Changing an antibody Fv against a Vagococcus DUF2187 protein

The target is a DUF2187 domain-containing protein from Vagococcus, and the sequence used may be just one domain of it. The binding site combines helical, strand and loop residues.

Target sequence: MIGVNKDNVELGEKYNCKTSLLEREFSGTIIAKYENTCIVELLSCAFEDSQKALEYNNRFVIGFNDLA

Starting Fv, VH and VL: VH: EVQLVESGGGLVQPGGSLRLSCAASGFNLRLLVIHWVRQAPGKGLEWVASIDAYDGDTSYADSVKGRFTISADTSKNTAYLQMNSLRAEDTAVYYCARSFRKNPYDSGYPPLDYWGQGTLVTVSS VL: DIQMTQSPSSLSASVGDRVTITCRASQSVSSYVAWYQQKPGKAPKLLIYSASKLYSGVPSRFSGSRSGTDFTLTISSLQPEDFATYYCQQLSSLPLTFGQGTKVEIK

Predicted starting complex, target first:
């Protein structure tokens, strides 16, 4: 399995993202990059996750292993 | 408090123009979709138009295509419906409603989970 | 365009009755159907999405189901506040068409 890592992840690019805070995967863009994680702005997700995403201002801390 | 407030309805002659506003408060339109849905007196609901406030993508019902223009100004947290070449059959209460953005992993669209109170447009001689 | 045909167009029922409203899609819409309640002089409110999922805050007496292109809204025990018109909407493809509505009157 080829994963996203710190060296190949790009700011502003779209990724399929996972988080335990939501039920399903979502589409997001990278807005900040750190040693082991990044900040992702959620652009769209399943409806059942939408209100929770709004409560987080569409921002999530995502580890590089949870990007595709 | 979460609100959508329509304004700009009124009486207009056939062939005239009217601009409706949908002002949002208590939430930000930036990553949402705004829909216009109308209801003629004593009739059912008809979807009219949608705009994705993030990327500006628009869609229209065939009955209004070419005459109506939907737009959004996220800096004012407001969506608009410019209605030109109005006809008697455009007489309706016009609701704005929000949905979340279409998920690229679903083949369908999200539901309209919050609606404004509506504004009446009457087109008559 | 996908047509959504609701039946009945109106019905009368007593408090406590089980009420069933149906909506048929003219072609497959998968489970992309929502149900709305509209009280006189008010905007619609979302009840059910994805054919069978209950929207947050909606009483559990409301339920939805799908069988092929046939969709059903059920009110298990009708309450006085359920007097309203109910609409289905397909959300599979543009235009996002509604059924013509079902008016529920309390006897």
């Amino acid at each position: 399995m080829i994963g996203v890592n710190k060296d190949n992840v790009e700011l502003g690019e779209k990724y399929n993202c996972k988080t335990s805070l939501l039920e399903r995967e979502f589409s997001g863009t990278i807005i900040a990059k750190y040693e082991n994680t990044c900040i992702v702005e959620l652009l769209s997700c399943a409806f059942e996750d939408s209100q929770k995403a709004l409560e987080y201002n569409n921002r999530f801390v995502i580890g590089f292993n949870d990007l595709a | 408090e979460v609100q959508l407030v329509e304004s700009g309805g009124g009486l207009v002659q056939p062939g005239g123009s009217l601009r409706l506003s949908c002002a949002a408060s208590g939430f930000n339109l930036r990553l949402l979709v705004i829909h216009w849905v109308r209801q003629a007196p004593g009739k059912g609901l008809e979807w009219v138009a949608s705009i994705d406030a993030y990327d500006g993508d628009t869609s229209y019902a065939d009955s209004v295509k070419g005459r109506f223009t939907i737009s959004a100004d996220t800096s004012k947290n407001t969506a608009y419906l410019q209605m030109n070449s109005l006809r008697a059959e455009d007489t309706a209460v016009y609701y704005c409603a929000r949905s979340f953005r279409k998920n690229p992993y679903d083949s369908g669209y999200p539901p309209l989970d919050y609606w404004g109170q509506g504004t009446l447009v009457t087109v008559s001689s | 365009d996908i047509q959504m045909t609701q039946s009945p167009s109106s019905l009368s029922a007593s408090v406590g009755d089980r009420v069933t409203i149906t909506c048929r899609a003219s072609q497959s819409v998968s489970s992309y159907v929502a149900w709305y309640q509209q009280k006189p002089g008010k905007a619609p409110k979302l009840l059910i999405y994805s054919a069978s999922k209950l929207y947050s805050g909606v009483p559990s007496r409301f339920s939805g189901s799908r069988s092929g292109t046939d969709f059903t809204l059920t009110i298990s025990s009708l309450q006085p506040e359920d007097f309203a018109t109910y609409y289905c909407q397909q959300l599979s493809s543009l235009p996002l068409t509604f059924g013509q509505g079902t008016k529920v009157e309390i006897k």

All structures here are models, and every effect on binding is a prediction drawn from them, not a measurement. Numbering runs sequentially along each chain. Binder residues are marked VH or VL, and unmarked residues belong to the target. Each candidate is made from, and compared with, the incumbent, the best design so far.

The first candidate, VH Y105L + P111A, is predicted to bind much less tightly than the starting design. In the starting CDR-H3, VH Tyr105 rests against Asn16 and VH Pro111 against Phe47. The candidate has no reliable docked arrangement, so its new contacts are unknown. Losing an aromatic face or a loop-stiffening proline could each be costly.

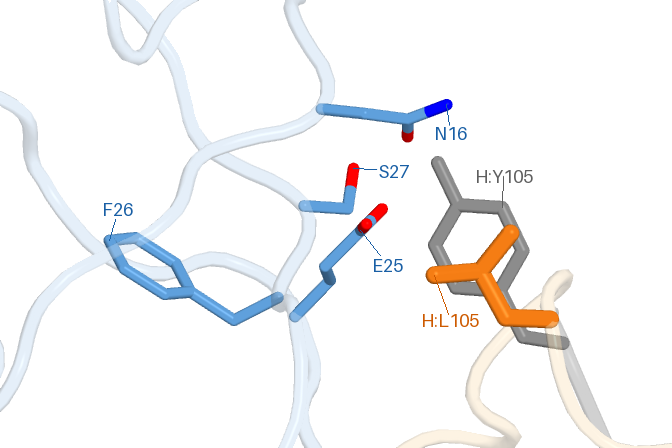
VH Y105L near target Asn16, Glu25, Phe26 and Ser27, with the old side chain gray, the new one orange and target residues blue. Only one of the repeated predictions is pictured each time, with dashes for its possible hydrogen bonds; only those that persist from model to model count as bonds in the text.

Carrying VH R30K + P111V, the binder is expected to attach far less firmly. VH Arg30, in CDR-H1, forms a salt bridge with Glu41. Lysine keeps the charge but has less reach and fewer hydrogen-bond donors, while valine lacks the proline ring that meets Phe47. The model finds no convincing placement, and the starting design stays.

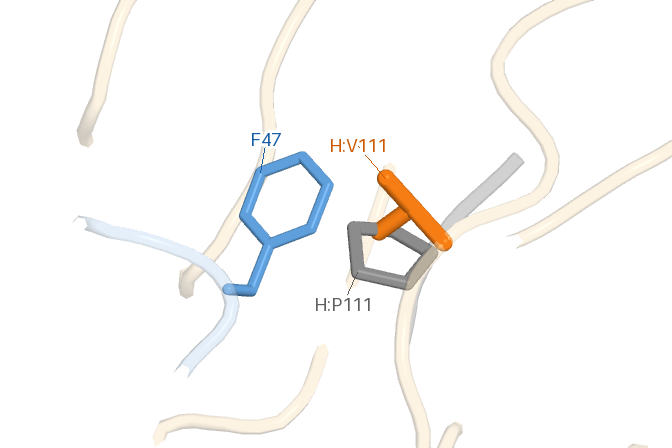
VH P111V beside target Phe47.

In the VH Y105H + VL L96F variant, the predicted interaction is strengthened. VH His105 only grazes Asn16, where tyrosine lay against it, and VL position 96 in CDR-L3 has no lasting target contact with either side chain. These contacts do not explain the gain, though they suggest that close packing on Asn16 is dispensable. Both changes enter the incumbent.

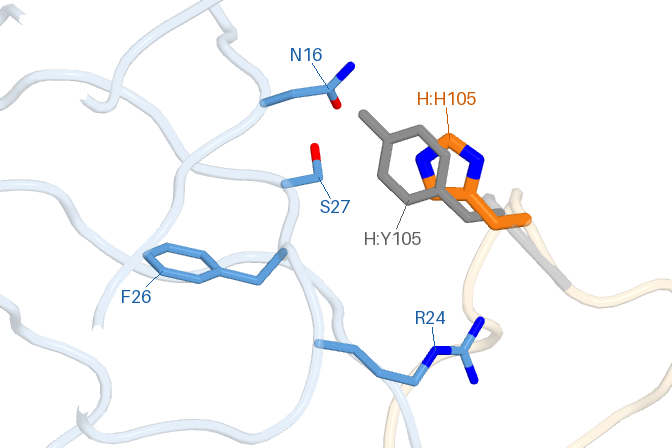
VH Y105H among target Asn16, Arg24, Phe26 and Ser27.

The VH L31F + R98D + D113R + VL Y55F form grips the target far less tightly in the model. In the incumbent, VH Leu31 lies against Glu41 and Asn58, VH Arg98 hydrogen-bonds to Gln51, and VH Asp113 and VL Tyr55 both touch Phe47. Two charge reversals at the base of CDR-H3 could unsettle the loop, but there is no trustworthy complex in which to check this.

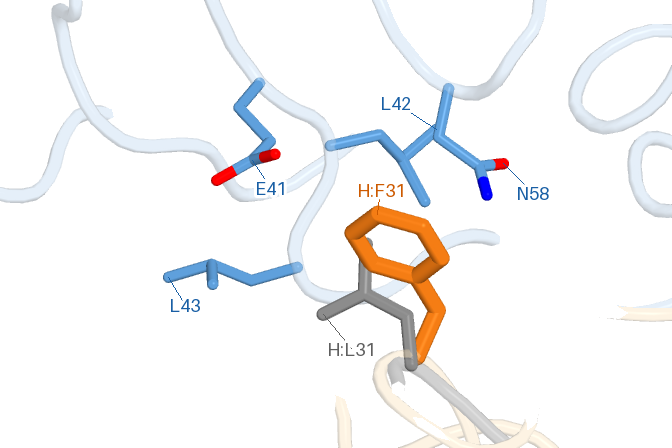
VH L31F near target Glu41, Leu42, Leu43 and Asn58.

The VH L31N + Y54S variant is predicted to bind much worse. VH Tyr54, in CDR-H2, covers Leu43, close to where VH Leu31 sits. Polar replacements remove nonpolar surface from both positions, which may be why the binder no longer docks convincingly.

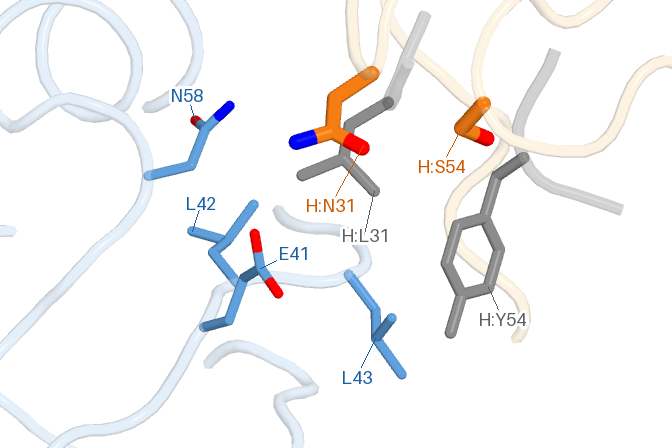
VH L31N + Y54S with target Glu41, Leu42, Leu43 and Asn58.

With VH F100H + K102G + VL L91G + F96L, computed affinity falls steeply. VH Phe100 nestles against Phe47, Ser50 and Leu54, a largely hydrophobic patch that the more polar histidine probably suits less well. VH Lys102 only brushes Ser44, and neither VL residue holds the target, although the two glycines may loosen their loops. The binder's placement becomes uncertain, and no single change can be blamed.

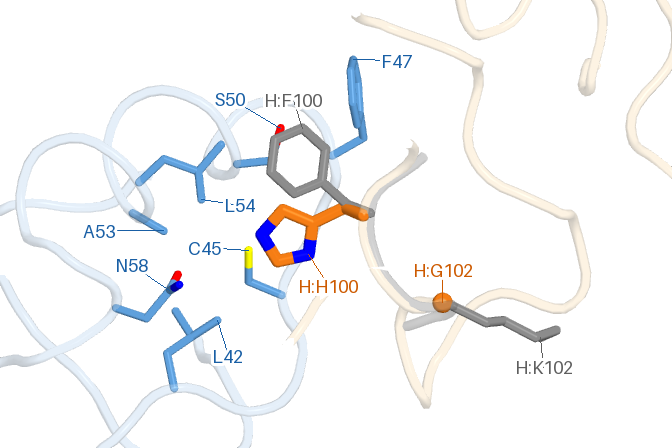
VH F100H + K102G with target Leu42, Cys45, Phe47, Ser50, Ala53, Leu54 and Asn58.

The VH Y54F + D113S variant is predicted to bind far less tightly than the incumbent. Phenylalanine keeps the ring that covers Leu43 but loses the hydroxyl, and serine shortens and neutralizes VH Asp113 beside Phe47. Either loss might matter, and the model offers no dependable complex to distinguish them.

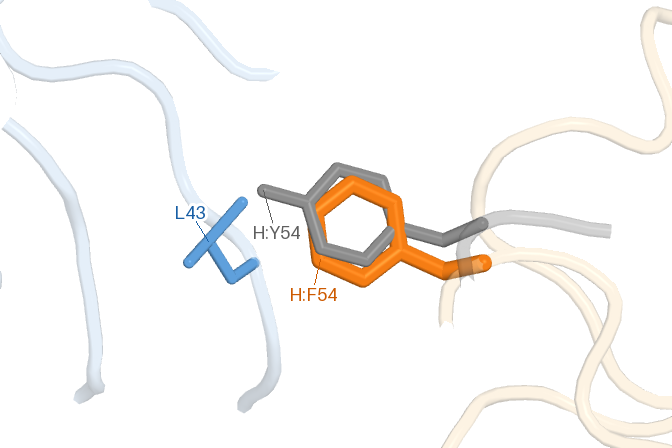
VH Y54F beside target Leu43.

Carrying VH N103F + VL S92Y, the binder is expected to attach more firmly. VH Asn103 in CDR-H3 touches Cys45, whereas VH Phe103 spreads across Phe26, Ser44, Cys45 and Ala46. A broad nonpolar ring is a natural partner for this aromatic and small-residue surface. VL position 92 has no persistent target contact before or after, so the wider packing is the likelier explanation, though it is not tested alone. The pair is carried forward.

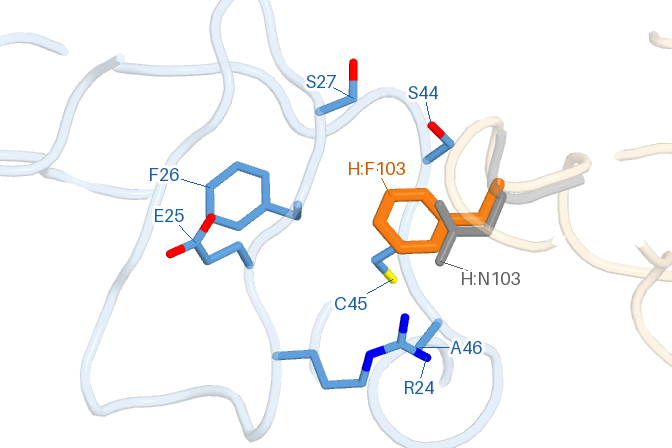
VH N103F with target Arg24 through Ser27 and Ser44 through Ala46.

In the VH Y54W + F103L variant, the modelled interaction is weakened. VH Trp54 still meets Leu43, and VH Leu103 reaches the same residues as phenylalanine. Elsewhere, VH Pro104 gains contact with Ser27 while VH Leu31 loses Glu41. Leucine may cover its patch less fully, or the bulky tryptophan may shift its neighbors. The incumbent stands.

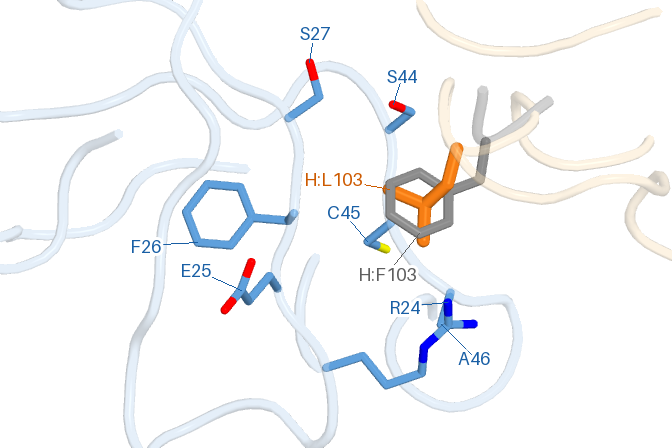
VH F103L facing target Arg24 through Ser27 and Ser44 through Ala46.

The VH L31F + Y54L + F103L + D113S form is predicted to grip much less tightly, with no credible docking. It alters the packing against Glu41 and Asn58, Leu43, the Phe26 patch and Phe47 all at once. Since VH Leu103 still docks in the previous candidate, the other changes probably contribute to this larger loss.

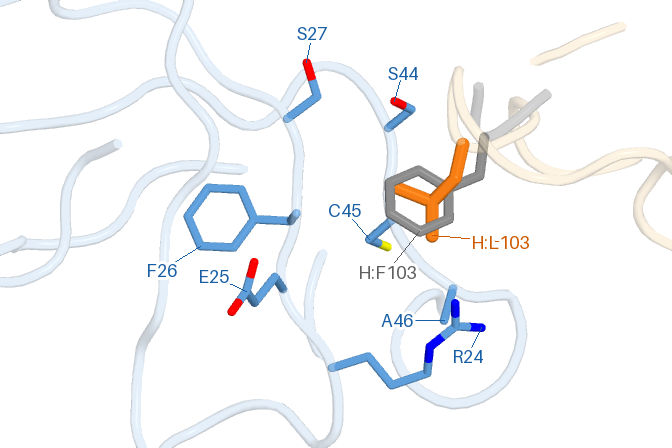
VH F103L near target Arg24, Glu25, Phe26, Ser27, Ser44, Cys45 and Ala46.

The VH R98P + F100Y variant binds far worse in the prediction and has no well-defined position on the target. Proline cannot supply the hydrogen bond that VH Arg98 makes to Gln51, and it restricts the backbone where CDR-H3 begins. Tyrosine adds a hydroxyl that may lack room or a partner where VH Phe100 meets Phe47, Ser50 and Leu54.

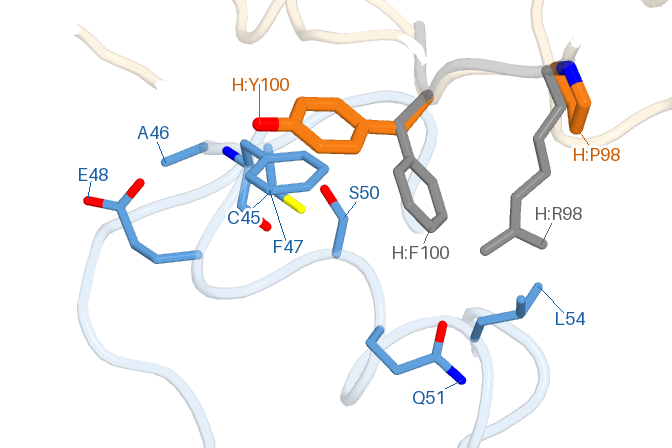
VH R98P + F100Y, laid onto the earlier design's pose, with target Cys45 through Glu48, Ser50, Gln51 and Leu54.

When the binder is modified through VH L31A + F103Y, its predicted affinity falls. VH Ala31 merely skims Leu42, Leu43 and Asn58, in place of leucine's packing on Glu41 and Asn58. VH Tyr103 keeps Cys45 and Ala46, adds Arg24 and hydrogen-bonds to the Glu25 backbone, but gives up Phe26 and Ser44. The new bond apparently does not repay the packing lost at the two positions, and neither change is kept.

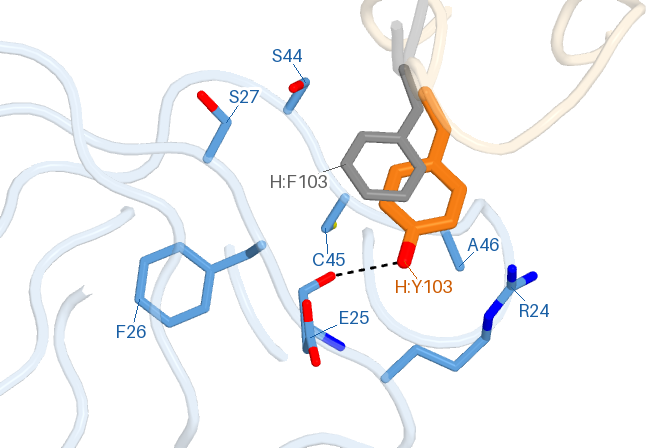
VH F103Y with target Arg24 through Ser27 and Ser44 through Ala46.

The VH L32M + S107P + D113E + VL Y49V variant is predicted to bind more tightly than the incumbent. VH Met32 in CDR-H1 reaches Leu54, whereas leucine there had no stable target contact; the longer, flexible side chain plausibly extends the hydrophobic packing beside VH Phe100. VH Glu113 and the framework residue VL Val49 both touch Phe47, as their predecessors did, while VH Pro110 and VL Tyr55 lose their packing against it. VH position 107 stays off the target, though proline may stiffen CDR-H3. The credit cannot be divided, and all four changes join the incumbent.

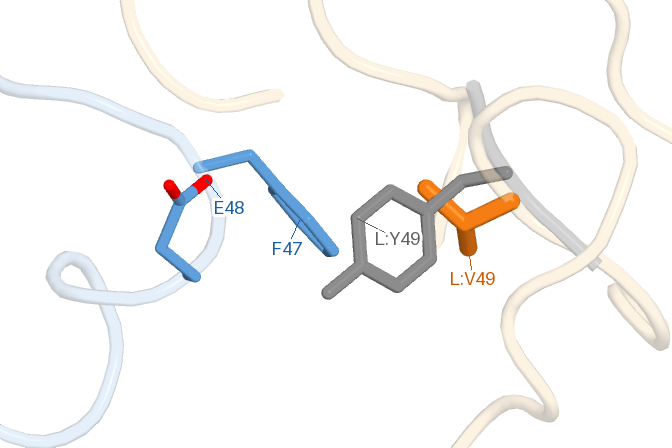
VL Y49V beside target Phe47 and Glu48.

Carrying VH D106N + VL Y55F, the binder is expected to attach much less firmly, and its docking becomes unreliable. VH Asp106 forms a salt bridge with Arg24 that neutral asparagine cannot reproduce. VL Tyr55 now only grazes Phe47, making the lost charge the more obvious suspect. However, VL Y55F also appeared in an earlier large loss and cannot be cleared.

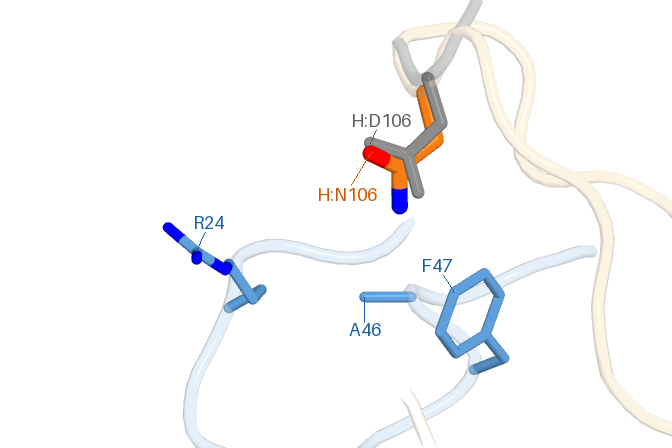
VH D106N with target Arg24, Ala46 and Phe47.

In the VH L31K + F100W + R101Y + F103Y variant, the computed interaction is greatly weakened. The changes replace VH Leu31 against Asn58, enlarge both phenylalanines on their packing surfaces, and remove VH Arg101, which hydrogen-bonds to the Leu43 backbone. Crowding and a lost hydrogen bond are plausible causes, but no secure model of the complex confirms them.

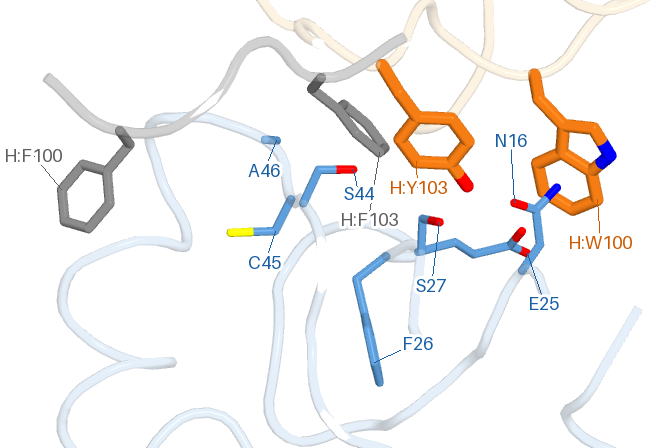
VH F100W + F103Y with target Asn16, Glu25 through Ser27 and Ser44 through Ala46.

The VH L31D + Y54F form is modelled as gripping far less tightly, again without a settled placement. Aspartate replaces the leucine against Asn58 and brings a negative charge near Glu41, which may repel it. VH Phe54 once more removes the hydroxyl from the ring on Leu43, with an effect that cannot be separated from its partner's.

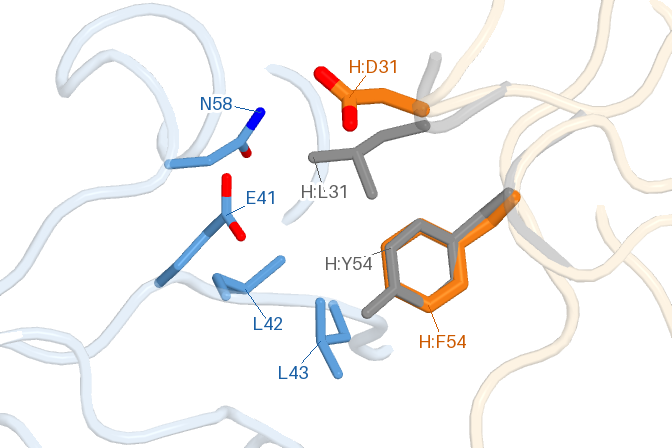
VH L31D + Y54F, laid onto the earlier design's pose, with target Glu41, Leu42, Leu43 and Asn58.

The VH N28T + VL V33L variant is predicted to bind about as well as the incumbent. Neither position, in CDR-H1 and CDR-L1 respectively, engages the target consistently before or after these modest changes, which fits the even result. The incumbent is retained.

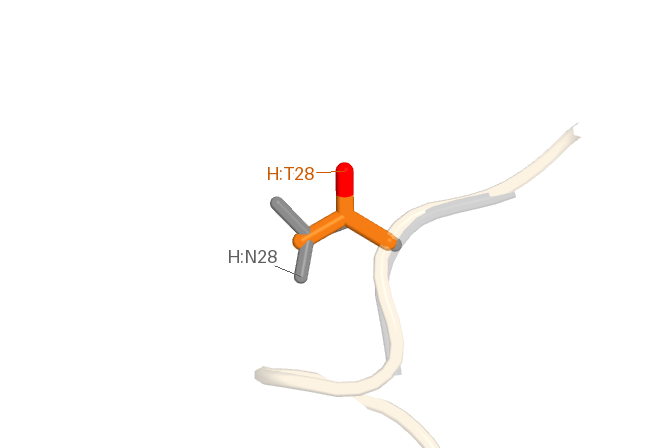
VH N28T, with no target residue close enough to be drawn.

The best design overall therefore carries VH L32M + N103F + Y105H + S107P + D113E and VL Y49V + S92Y + L96F. It is predicted to bind far better than the starting Fv, and its interface is modelled with confidence.

Final Fv: VH: EVQLVESGGGLVQPGGSLRLSCAASGFNLRLMVIHWVRQAPGKGLEWVASIDAYDGDTSYADSVKGRFTISADTSKNTAYLQMNSLRAEDTAVYYCARSFRKFPHDPGYPPLEYWGQGTLVTVSS VL: DIQMTQSPSSLSASVGDRVTITCRASQSVSSYVAWYQQKPGKAPKLLIVSASKLYSGVPSRFSGSRSGTDFTLTISSLQPEDFATYYCQQLYSLPFTFGQGTKVEIK

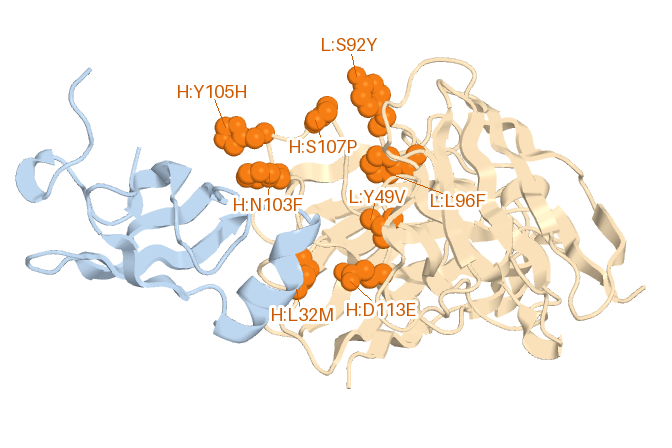
The whole final complex, with the target pale blue, the binder pale orange and side chains that differ from the start as orange spheres.

Against this target, the predictions favor nonpolar packing supported by specific polar links, mostly from VH. Phenylalanine at VH 100 meets Phe47, Ser50 and Leu54, and a second at VH 103 covers Phe26, Ser44, Cys45 and Ala46. VH Met32 adds flexible hydrophobic reach toward Leu54, VH Tyr54 covers Leu43, and VH Leu31 rests on Asn58. VH Pro111, VH Glu113 and VL Val49 complete the packing around Phe47. The favored polar partners are positive VH Arg30 for Glu41, negative VH Asp106 for Arg24, and VH Arg101 for the Leu43 backbone.

The predictions discourage replacing VH Leu31, Tyr54, Arg98, Phe100 or Pro111, exchanging VH Phe103 for leucine or tyrosine, disturbing those salt bridges, and removing or reversing the negative charge at VH 113. Because every candidate combines changes, these warnings rest on combinations rather than isolated effects. Within that limit, the models favor keeping these contacts intact while extending hydrophobic cover over Phe26 and Leu54.